# Reading a nanobody interface, one mutant at a time

The surface this nanobody covers is mostly helical, with charged side chains around a nonpolar patch, and it extends onto loops and the N-terminal tail. It belongs to the target, a putative pterin-4-alpha-carbinolamine dehydratase from Actinomycetes.

Target sequence: MSLRTPLTSESVTERLGDTGWSGDTAEISRTYAVEYDTAIRIVAEVGVAAIELEHRPDIDIRWDRLRFAMTTHTAGDVVTELDFALAERINEIARRHGAQAVS

Starting nanobody: QVQLQESGGGLVEAGGSLRLSCLGSGLFSRVFLVGWFRQAPGKEREFVASIWRGSPVTNYADSVKGRFTISRDNAKNTVYLQMSSLKPEDTAVYYCAGAARGESDVWGQGTQVTVSS

Predicted structure:
């Protein structure tokens, strides 16, 4: 087992509750209501973290919505501890920029 | 190459405390996330806690929340696991693991923690 080992459905459910993220064993995601300029600043910080991890979320900016989604492709397109480590980092970054989660 | 070495394990009575250390050497500056895992006899290795080296952000397994604290000292290339209110079910070999840029995960050799009742 490692930081890149697939998580069980029970573990994912628990960690979704702890982090405030949504999803299942295949993918986790969160969407924020945030104005465009702030979304760009959030994405810049998240991008640095993703590069450090070599673990990149899907990122969508659409008007006043910013969505992150991720899975671990090298583990067979399943959620791992690495995904939740990034999720908590995104939570911290978004909080500092005042973004409000809407899902 | 990155190398990790755990220390601080031992025998402790239920309700007691231990502090584990994970010392990184070699190219440890390339490690961005350090985690603790444990494996009890006859069970699969399970996640305990993790911490980013460049951020105070941490994660914990539900079974250890409120009892265990992960921390780091980047100047010493060391990550700690402070374990409190220990229970017999915490008995396991504890491993630290590091995720490094461009590499597979790195593991330490493990340190035994035994909690007696």
């Amino acid at each position: 087992m490692s930081l890149r080992t697939p998580l069980t459905s029970e573990s994912v459910t628990e960690r979704l509750g702890d982090t405030g993220w949504s999803g299942d064993t295949a993918e986790i995601s969160r969407t924020y209501a945030v104005e465009y300029d702030t979304a760009i600043r959030i994405v810049a910080e998240v991008g640095v973290a993703a590069i450090e991890l070599e673990h990149r979320p899907d990122i969508d900016i659409r008007w006043d919505r910013l969505r992150f989604a991720m899975t671990t492709h090298t583990a067979g397109d399943v959620v791992t501890e690495l995904d939740f480590a990034l999720a908590e980092r995104i939570n911290e970054i978004a909080r500092r920029h005042g973004a409000q989660a809407v899902s | 190459q990155v190398q990790l070495q755990e220390s601080g394990g031992g025998l402790v009575e239920a309700g007691g405390s231990l502090r584990l250390s994970c010392l990184g050497s070699g190219l440890f500056s390339r490690v961005f996330l350090v985690g603790w895992f444990r494996q009890a006899p006859g069970k699969e290795r399970e996640f305990v806690a993790s911490i980013w080296r460049g951020s105070p952000v941490t994660n914990y397994a539900d079974s250890v929340k409120g009892r265990f604290t992960i921390s780091r000292d980047n100047a010493k290339n060391t990550v700690y696991l402070q374990m409190s209110s220990l229970k017999p079910e915490d008995t396991a070999v504890y491993y630290c693991a590091g995720a490094a840029r461009g590499e597979s995960d790195v593991w330490g050799q493990g340190t035994q923690v035994t909690v007696s009742s």

All structures and binding changes here are computed, and none was measured in the lab. Residues are numbered sequentially along each chain, without an antibody numbering scheme. Each mutant is built on and compared with the working design, the best one so far, which stays the same unless a mutation is said to be kept.

## CDR3, the target's tail and E54

What does R101V, in the binder's CDR3, do to complex formation with the target?

Prediction: Complex formation is disfavoured. R101 lies against target E54 and forms a salt bridge with it. Valine is short and uncharged, so it probably cannot replace that pairing, and the mutant has no reliable modelled placement on the target.

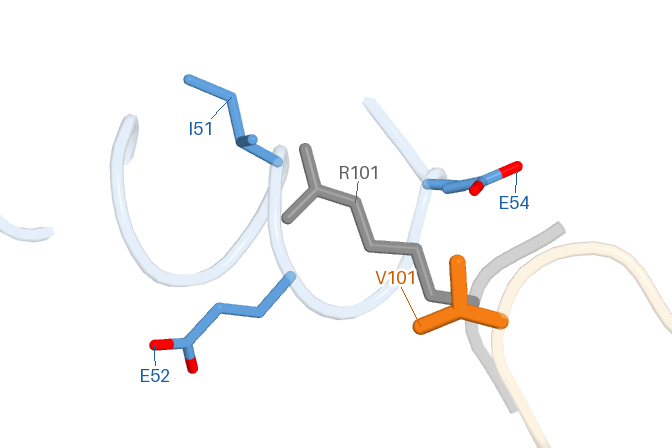
R101V near target I51, E52 and E54, with the old side chain gray, the new one orange and target residues blue. Dashes in these pictures mark polar contacts in a single prediction; some don't hold up in repeat predictions, and the text doesn't count them.

Does G98F, also in CDR3, weaken or strengthen the association with the target?

Prediction: It does neither. Glycine only grazes target L3, and phenylalanine does no more. The ring seems to be tolerated without finding a useful surface to cover.

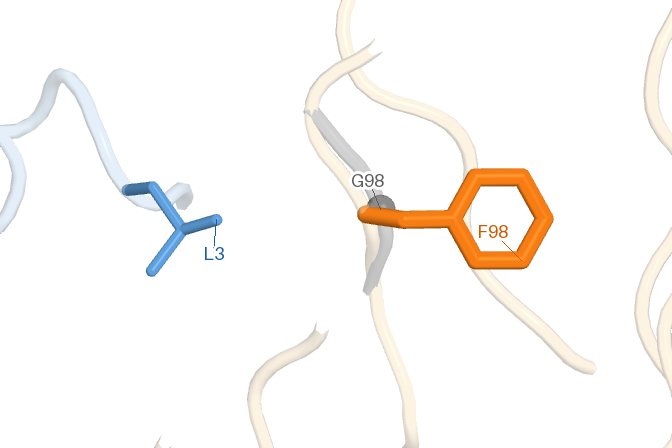
G98F beside target L3.

How would D105I, late in CDR3, change the interaction?

Prediction: It would weaken it. D105 grips the target's tail, hydrogen bonding to S2 and the backbone of L3 and forming a salt bridge with R4. An isoleucine side chain can make none of these bonds, which may be why this mutant cannot be docked with confidence.

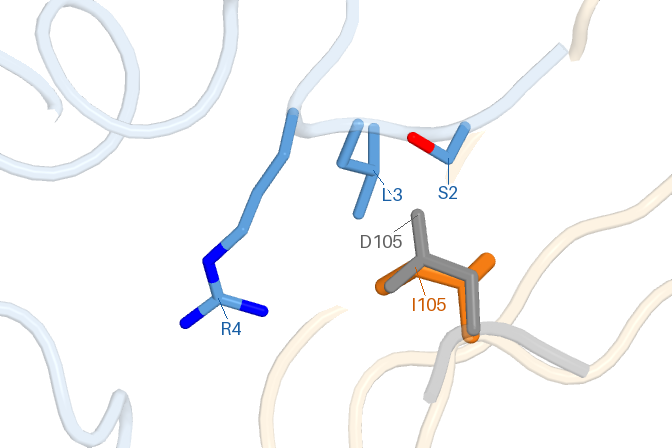
D105I with target S2, L3 and R4.

What outcome do you expect for complex formation with R101F?

Prediction: Complex formation is disfavoured. Phenylalanine supplies more bulk than valine did, yet the binder's position again becomes uncertain. Both replacements remove the positive charge facing target E54, suggesting that nonpolar contact is a poor substitute for arginine's salt bridge.

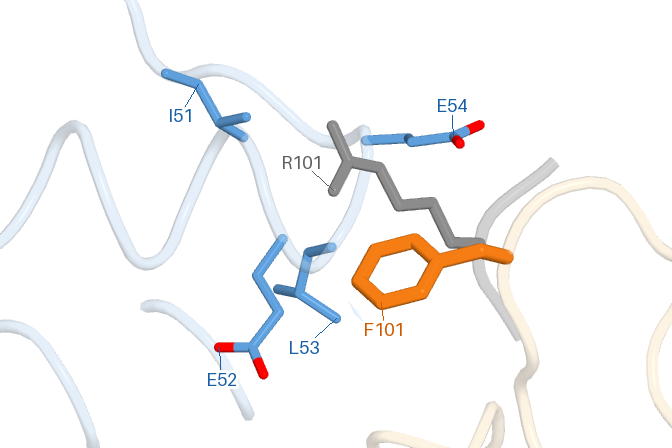
R101F with target I51, E52, L53 and E54.

Is the association weaker or stronger with A97P, at the base of CDR3?

Prediction: It is about the same. Alanine brushes target L3, whereas proline rests against the neighbouring S2. Meeting this small polar residue apparently adds little.

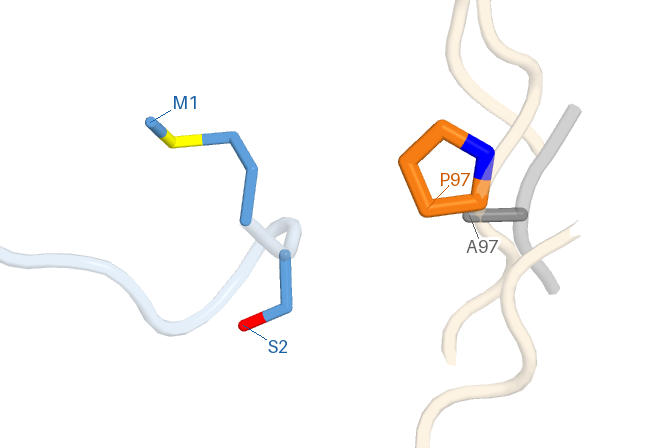
A97P near target M1 and S2.

How would A97V, at the same position, affect the interaction?

Prediction: It would strengthen it. Valine turns alanine's glancing touch into real packing against target L3. Its branched hydrocarbon suits a leucine partner, and this seems to outweigh the loss of binder R101's packing on target E54 and binder D105's hydrogen bond to target S2. A97V is kept in the working design.

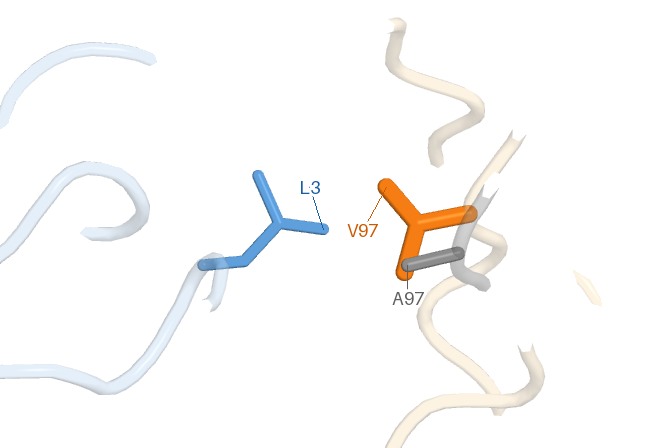
A97V beside target L3.

## CDR1 and CDR3 around target L3 and R4

What does L33F, in CDR1, mean for complex formation?

Prediction: Complex formation is strongly disfavoured. L33 sits against target L3 and A85, where the tail meets a helix. Phenylalanine is also hydrophobic, but the mutant has no dependable binding pose. The likely trouble is shape, with a broad, rigid ring in a space that fits leucine.

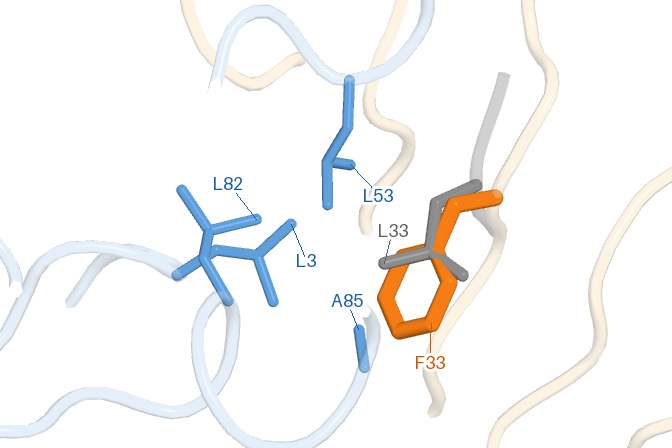
L33F among target L3, L53, L82 and A85.

Does E103D, in CDR3, weaken or strengthen the association?

Prediction: It strengthens it greatly. Glutamate makes only marginal contact with target R4, while aspartate, one methylene shorter, forms a salt bridge with it. The backbones of binder A100 and S104 also gain hydrogen bonds to R4, and binder R101 packs against target E54 again, although binder N59 loses its hydrogen bond to target R15.

The charge is unchanged, so the gain probably comes from geometry: the shorter acid may let the loop close around the arginine. E103D joins A97V in the working design.

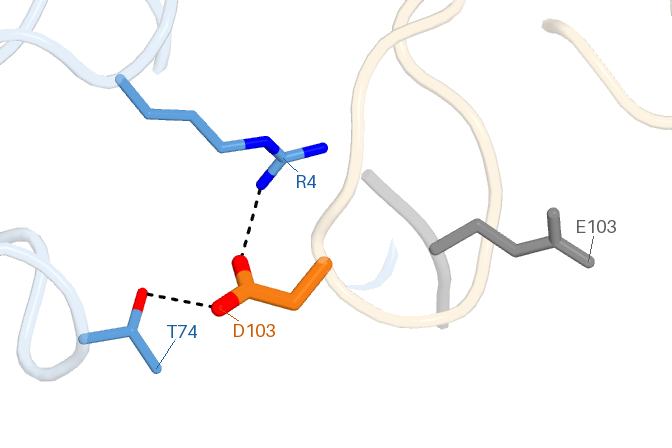
E103D with target R4 and T74, the old binder laid onto the new pose.

How would A100L, in the same loop, change the interaction?

Prediction: It would weaken it greatly. The backbone hydrogen bond from position 100 to target R4 survives, and the larger side chain finds no new partner. Binder L33 trades target L53 for L3, and binder D105 stops packing on that same L3. These modest rearrangements do not readily explain so large a drop.

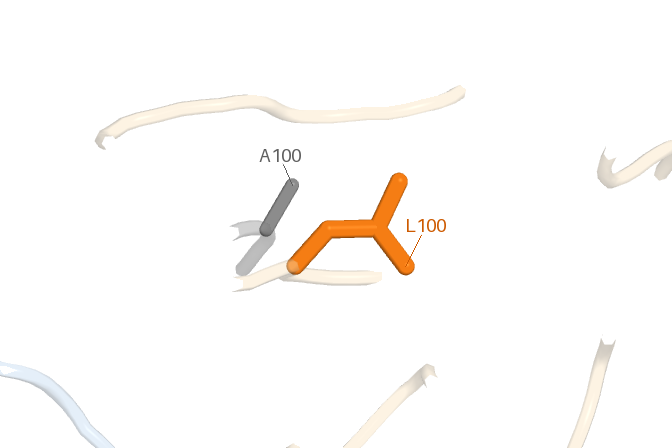
A100L, with no target residue near enough to be drawn.

What happens to complex formation with D105E?

Prediction: Complex formation is disfavoured. Glutamate retains the salt bridge to target R4 and the packing on L3, and it hydrogen bonds to the backbone of both. However, it no longer packs on R4, binder A100 loses its hydrogen bond to that arginine, and binder L33 leaves target L53. Together with D105I, this suggests that the position needs both aspartate's charge and its short reach.

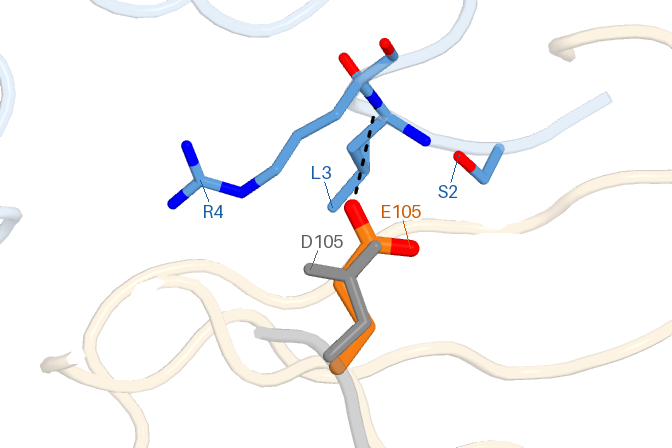
D105E with target S2, L3 and R4.

Does the D103Y mutant associate more weakly or more strongly with the target?

Prediction: Much more weakly. Tyrosine has no lasting contact with the target, so the salt bridge to R4 disappears. So do the backbone hydrogen bonds from binder A100 and S104 to R4, and the bond from framework R45 to the backbone of target M1. Gains elsewhere, including binder N59 bonding to target R15 again, do not appear to compensate. D103 seems to organise its neighbours as well as supply a charge.

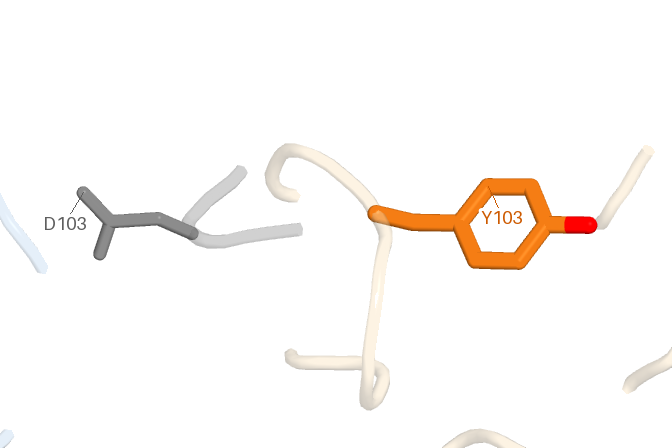
D103Y, the old binder laid onto the new pose, with no target residue close enough to show.

## CDR2 at the helix, CDR3 at the tail

How would S55I, in CDR2, alter the interaction?

Prediction: It would weaken it sharply. The small, polar S55 lies against target R89, in a charged stretch of helix. With isoleucine, no convincing bound arrangement emerges. A branched, nonpolar side chain may crowd the arginine or strain the CDR2 turn.

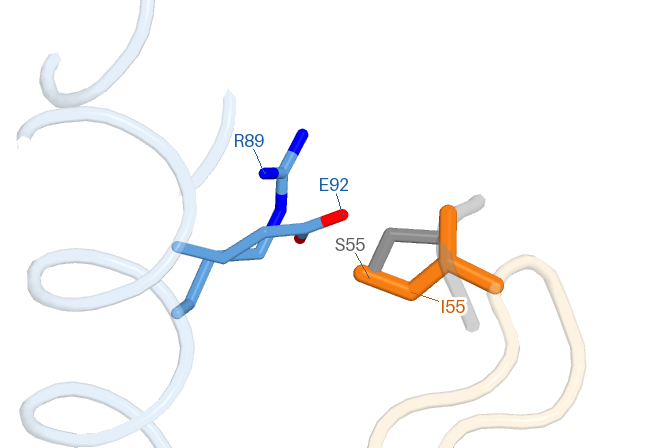
S55I near target R89 and E92.

What effect does A100Y, back in CDR3, have on complex formation?

Prediction: Complex formation is essentially unaffected. Tyrosine only skims target R4, and the backbone hydrogen bond to it now comes from binder G102 instead of position 100. Binder R101 loses its packing and salt bridge with target E54, and binder D103 loses its salt bridge with R4.

The contacts do not explain why these losses are tolerated. Since tyrosine is larger than leucine, size alone cannot account for the A100L result either.

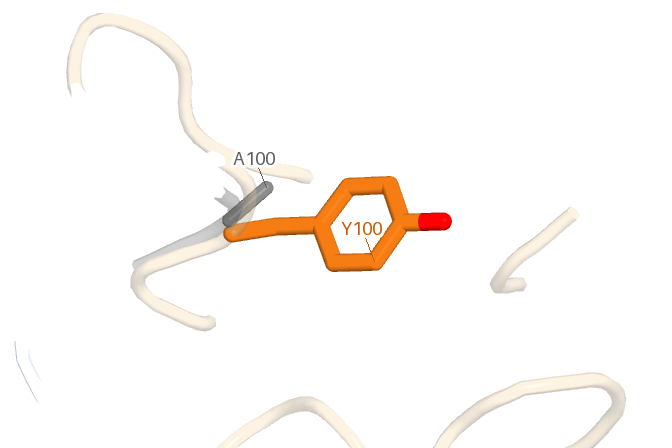
A100Y, with no target residue within drawing range.

Does S104A, in CDR3, weaken or strengthen the association?

Prediction: It weakens it greatly. S104 hydrogen bonds to target R4 through its backbone, which alanine shares, yet A104 makes no consistent contact with the target. Binder R45 also loses its bond to target M1, and binder D105 its packing on target L3, while binder L33, N59 and W107 pick up contacts. The serine hydroxyl may help hold the loop in a shape that presents its backbone to R4.

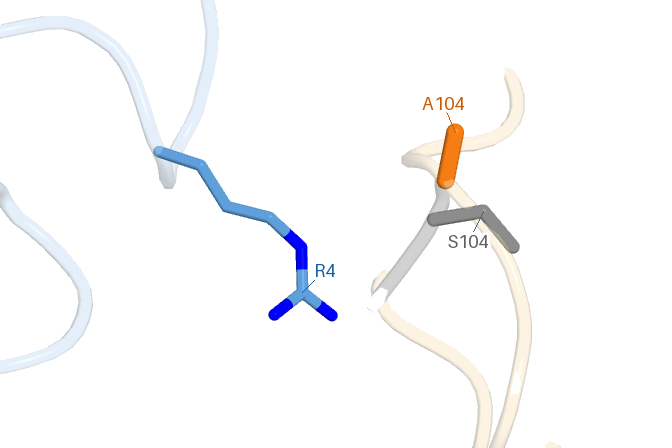
S104A beside target R4.

How would D103S change the interaction?

Prediction: It would weaken it greatly. Serine is small and polar but uncharged, and the salt bridge to target R4 fades to a faint touch. Binder A100's bond to R4, R45's bond to target M1 and R101's salt bridge with target E54 also go. Alongside glutamate and tyrosine, serine suggests that position 103 needs a side chain that is both short and acidic.

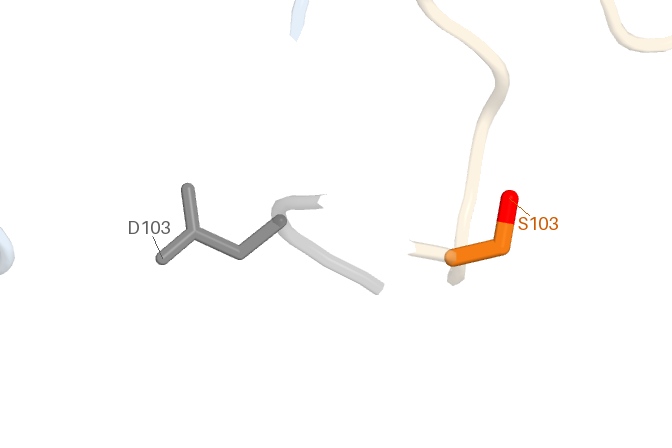
D103S, the old binder laid onto the new pose, with no target residue near enough to appear.

What outcome do you expect for complex formation with G98R?

Prediction: Complex formation is strongly disfavoured. Like glycine, arginine hardly meets target L3, but binder D103 and S104 both lose their bonds to target R4. Phenylalanine was tolerated here in an earlier working design, so charge may matter more than bulk. The new arginine could repel R4 or compete with it for the loop's aspartates.

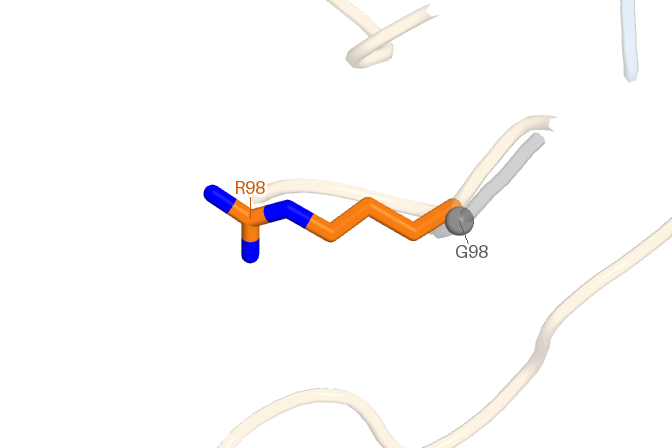
G98R, with no target residue close enough to be drawn.

## The CDR loops across the covered surface

Does F32P, in CDR1, weaken or strengthen the association?

Prediction: It strengthens it. In the working design, F32 packs only on target E52, whereas the smaller proline contacts both E52 and L53. Its compact ring may sit more closely on this helix end, and its restricted backbone may steady CDR1. F32P is kept, alongside A97V and E103D.

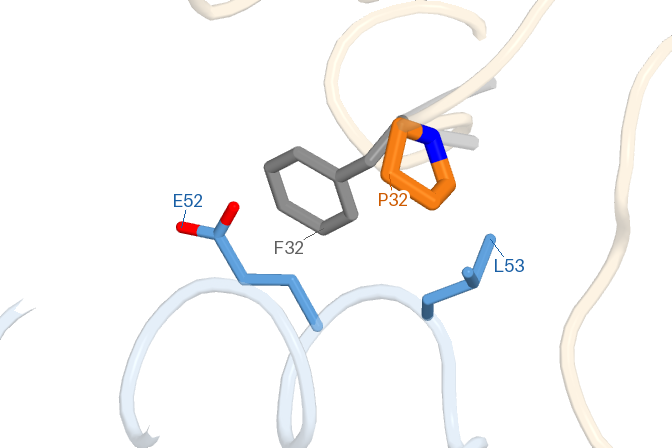
F32P against target E52 and L53.

How would S104W, in CDR3, affect the interaction?

Prediction: It would weaken it greatly. Tryptophan packs on target L3, but the position's backbone bond to R4 is lost and the binder shifts on the target. Binder G102 now bonds to R4 and binder D103 to target S2, while binder L33 leaves target A85 and framework F37 leaves target S2 and L3. As with alanine, removing serine seems to disturb the loop, and the large ring may also displace existing packing.

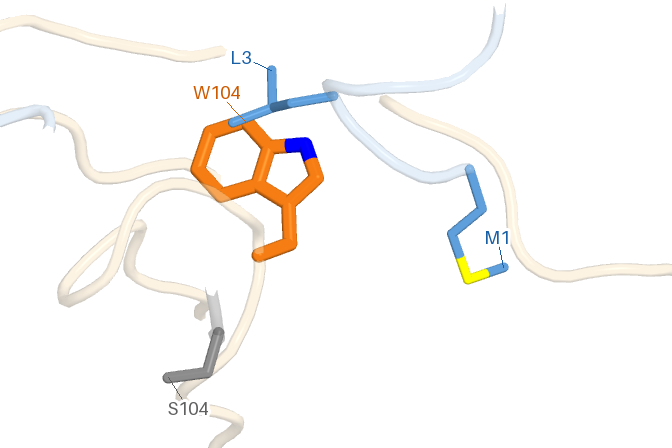
S104W with target M1 and L3, the old binder laid onto the new pose.

What does S50F, in CDR2, do to complex formation?

Prediction: Complex formation is disfavoured. S50 has no regular target contact, while phenylalanine reaches F84, A85 and E88 on the helix. Binder D105 gains a hydrogen bond to the backbone of target L3, but binder N59 loses one to the backbone of target F84. The ring may cost more by displacing that bond and crowding an acid than it earns in packing.

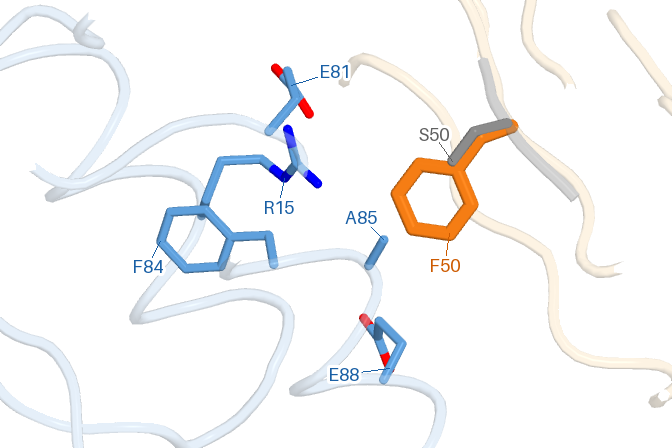
S50F among target R15, E81, F84, A85 and E88.

## What this target wants from a binder

The best design overall is F32P+A97V+E103D. It is predicted to bind far better than the starting nanobody, and its interface is modelled with confidence.

Final sequence: QVQLQESGGGLVEAGGSLRLSCLGSGLFSRVPLVGWFRQAPGKEREFVASIWRGSPVTNYADSVKGRFTISRDNAKNTVYLQMSSLKPEDTAVYYCVGAARGDSDVWGQGTQVTVSS

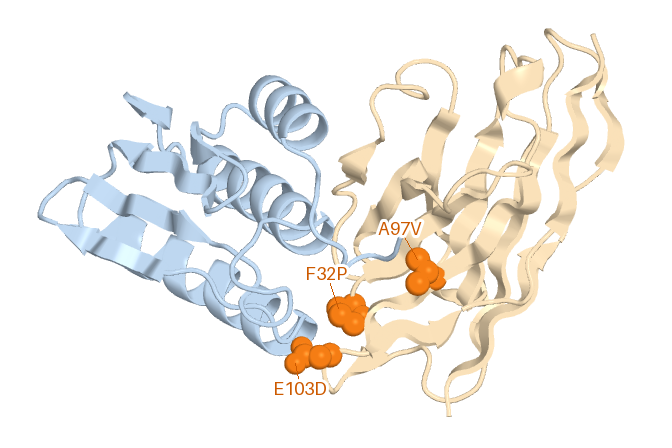
The whole final complex, with the target pale blue, the binder pale orange and the side chains that differ from the start as orange spheres.

The predictions favour a CDR3 fitted closely around target R4. That means short acids at binder positions 103 and 105, serine at 104, and backbone hydrogen bonds from 100 and 104. On the same loop, arginine at 101 is preferred opposite target E54.

At the nonpolar contacts, they favour modest side chains that fit: valine at binder position 97 against target L3, leucine at 33 against target L53 and A85, and proline at 32 against target E52 and L53. Small serines are preferred to the replacements tried at 50 and 55.

In the final model, binder W52 lies across target A49, L53, A85, L86 and R89, with V57 and N59 further along the helical surface. Binder F37, R45 and W107 hold the tail, and binder K65 pairs with target D18. None of these was mutated, so their importance is inferred from contacts alone.

The predictions argue against lengthening or neutralising the CDR3 aspartates, replacing S104 or R101, and placing arginine at 98 or leucine at 100. They also discourage added nonpolar bulk at 33, 50 and 55. On this surface, a new contact is expected to help most when it leaves the surrounding fit intact.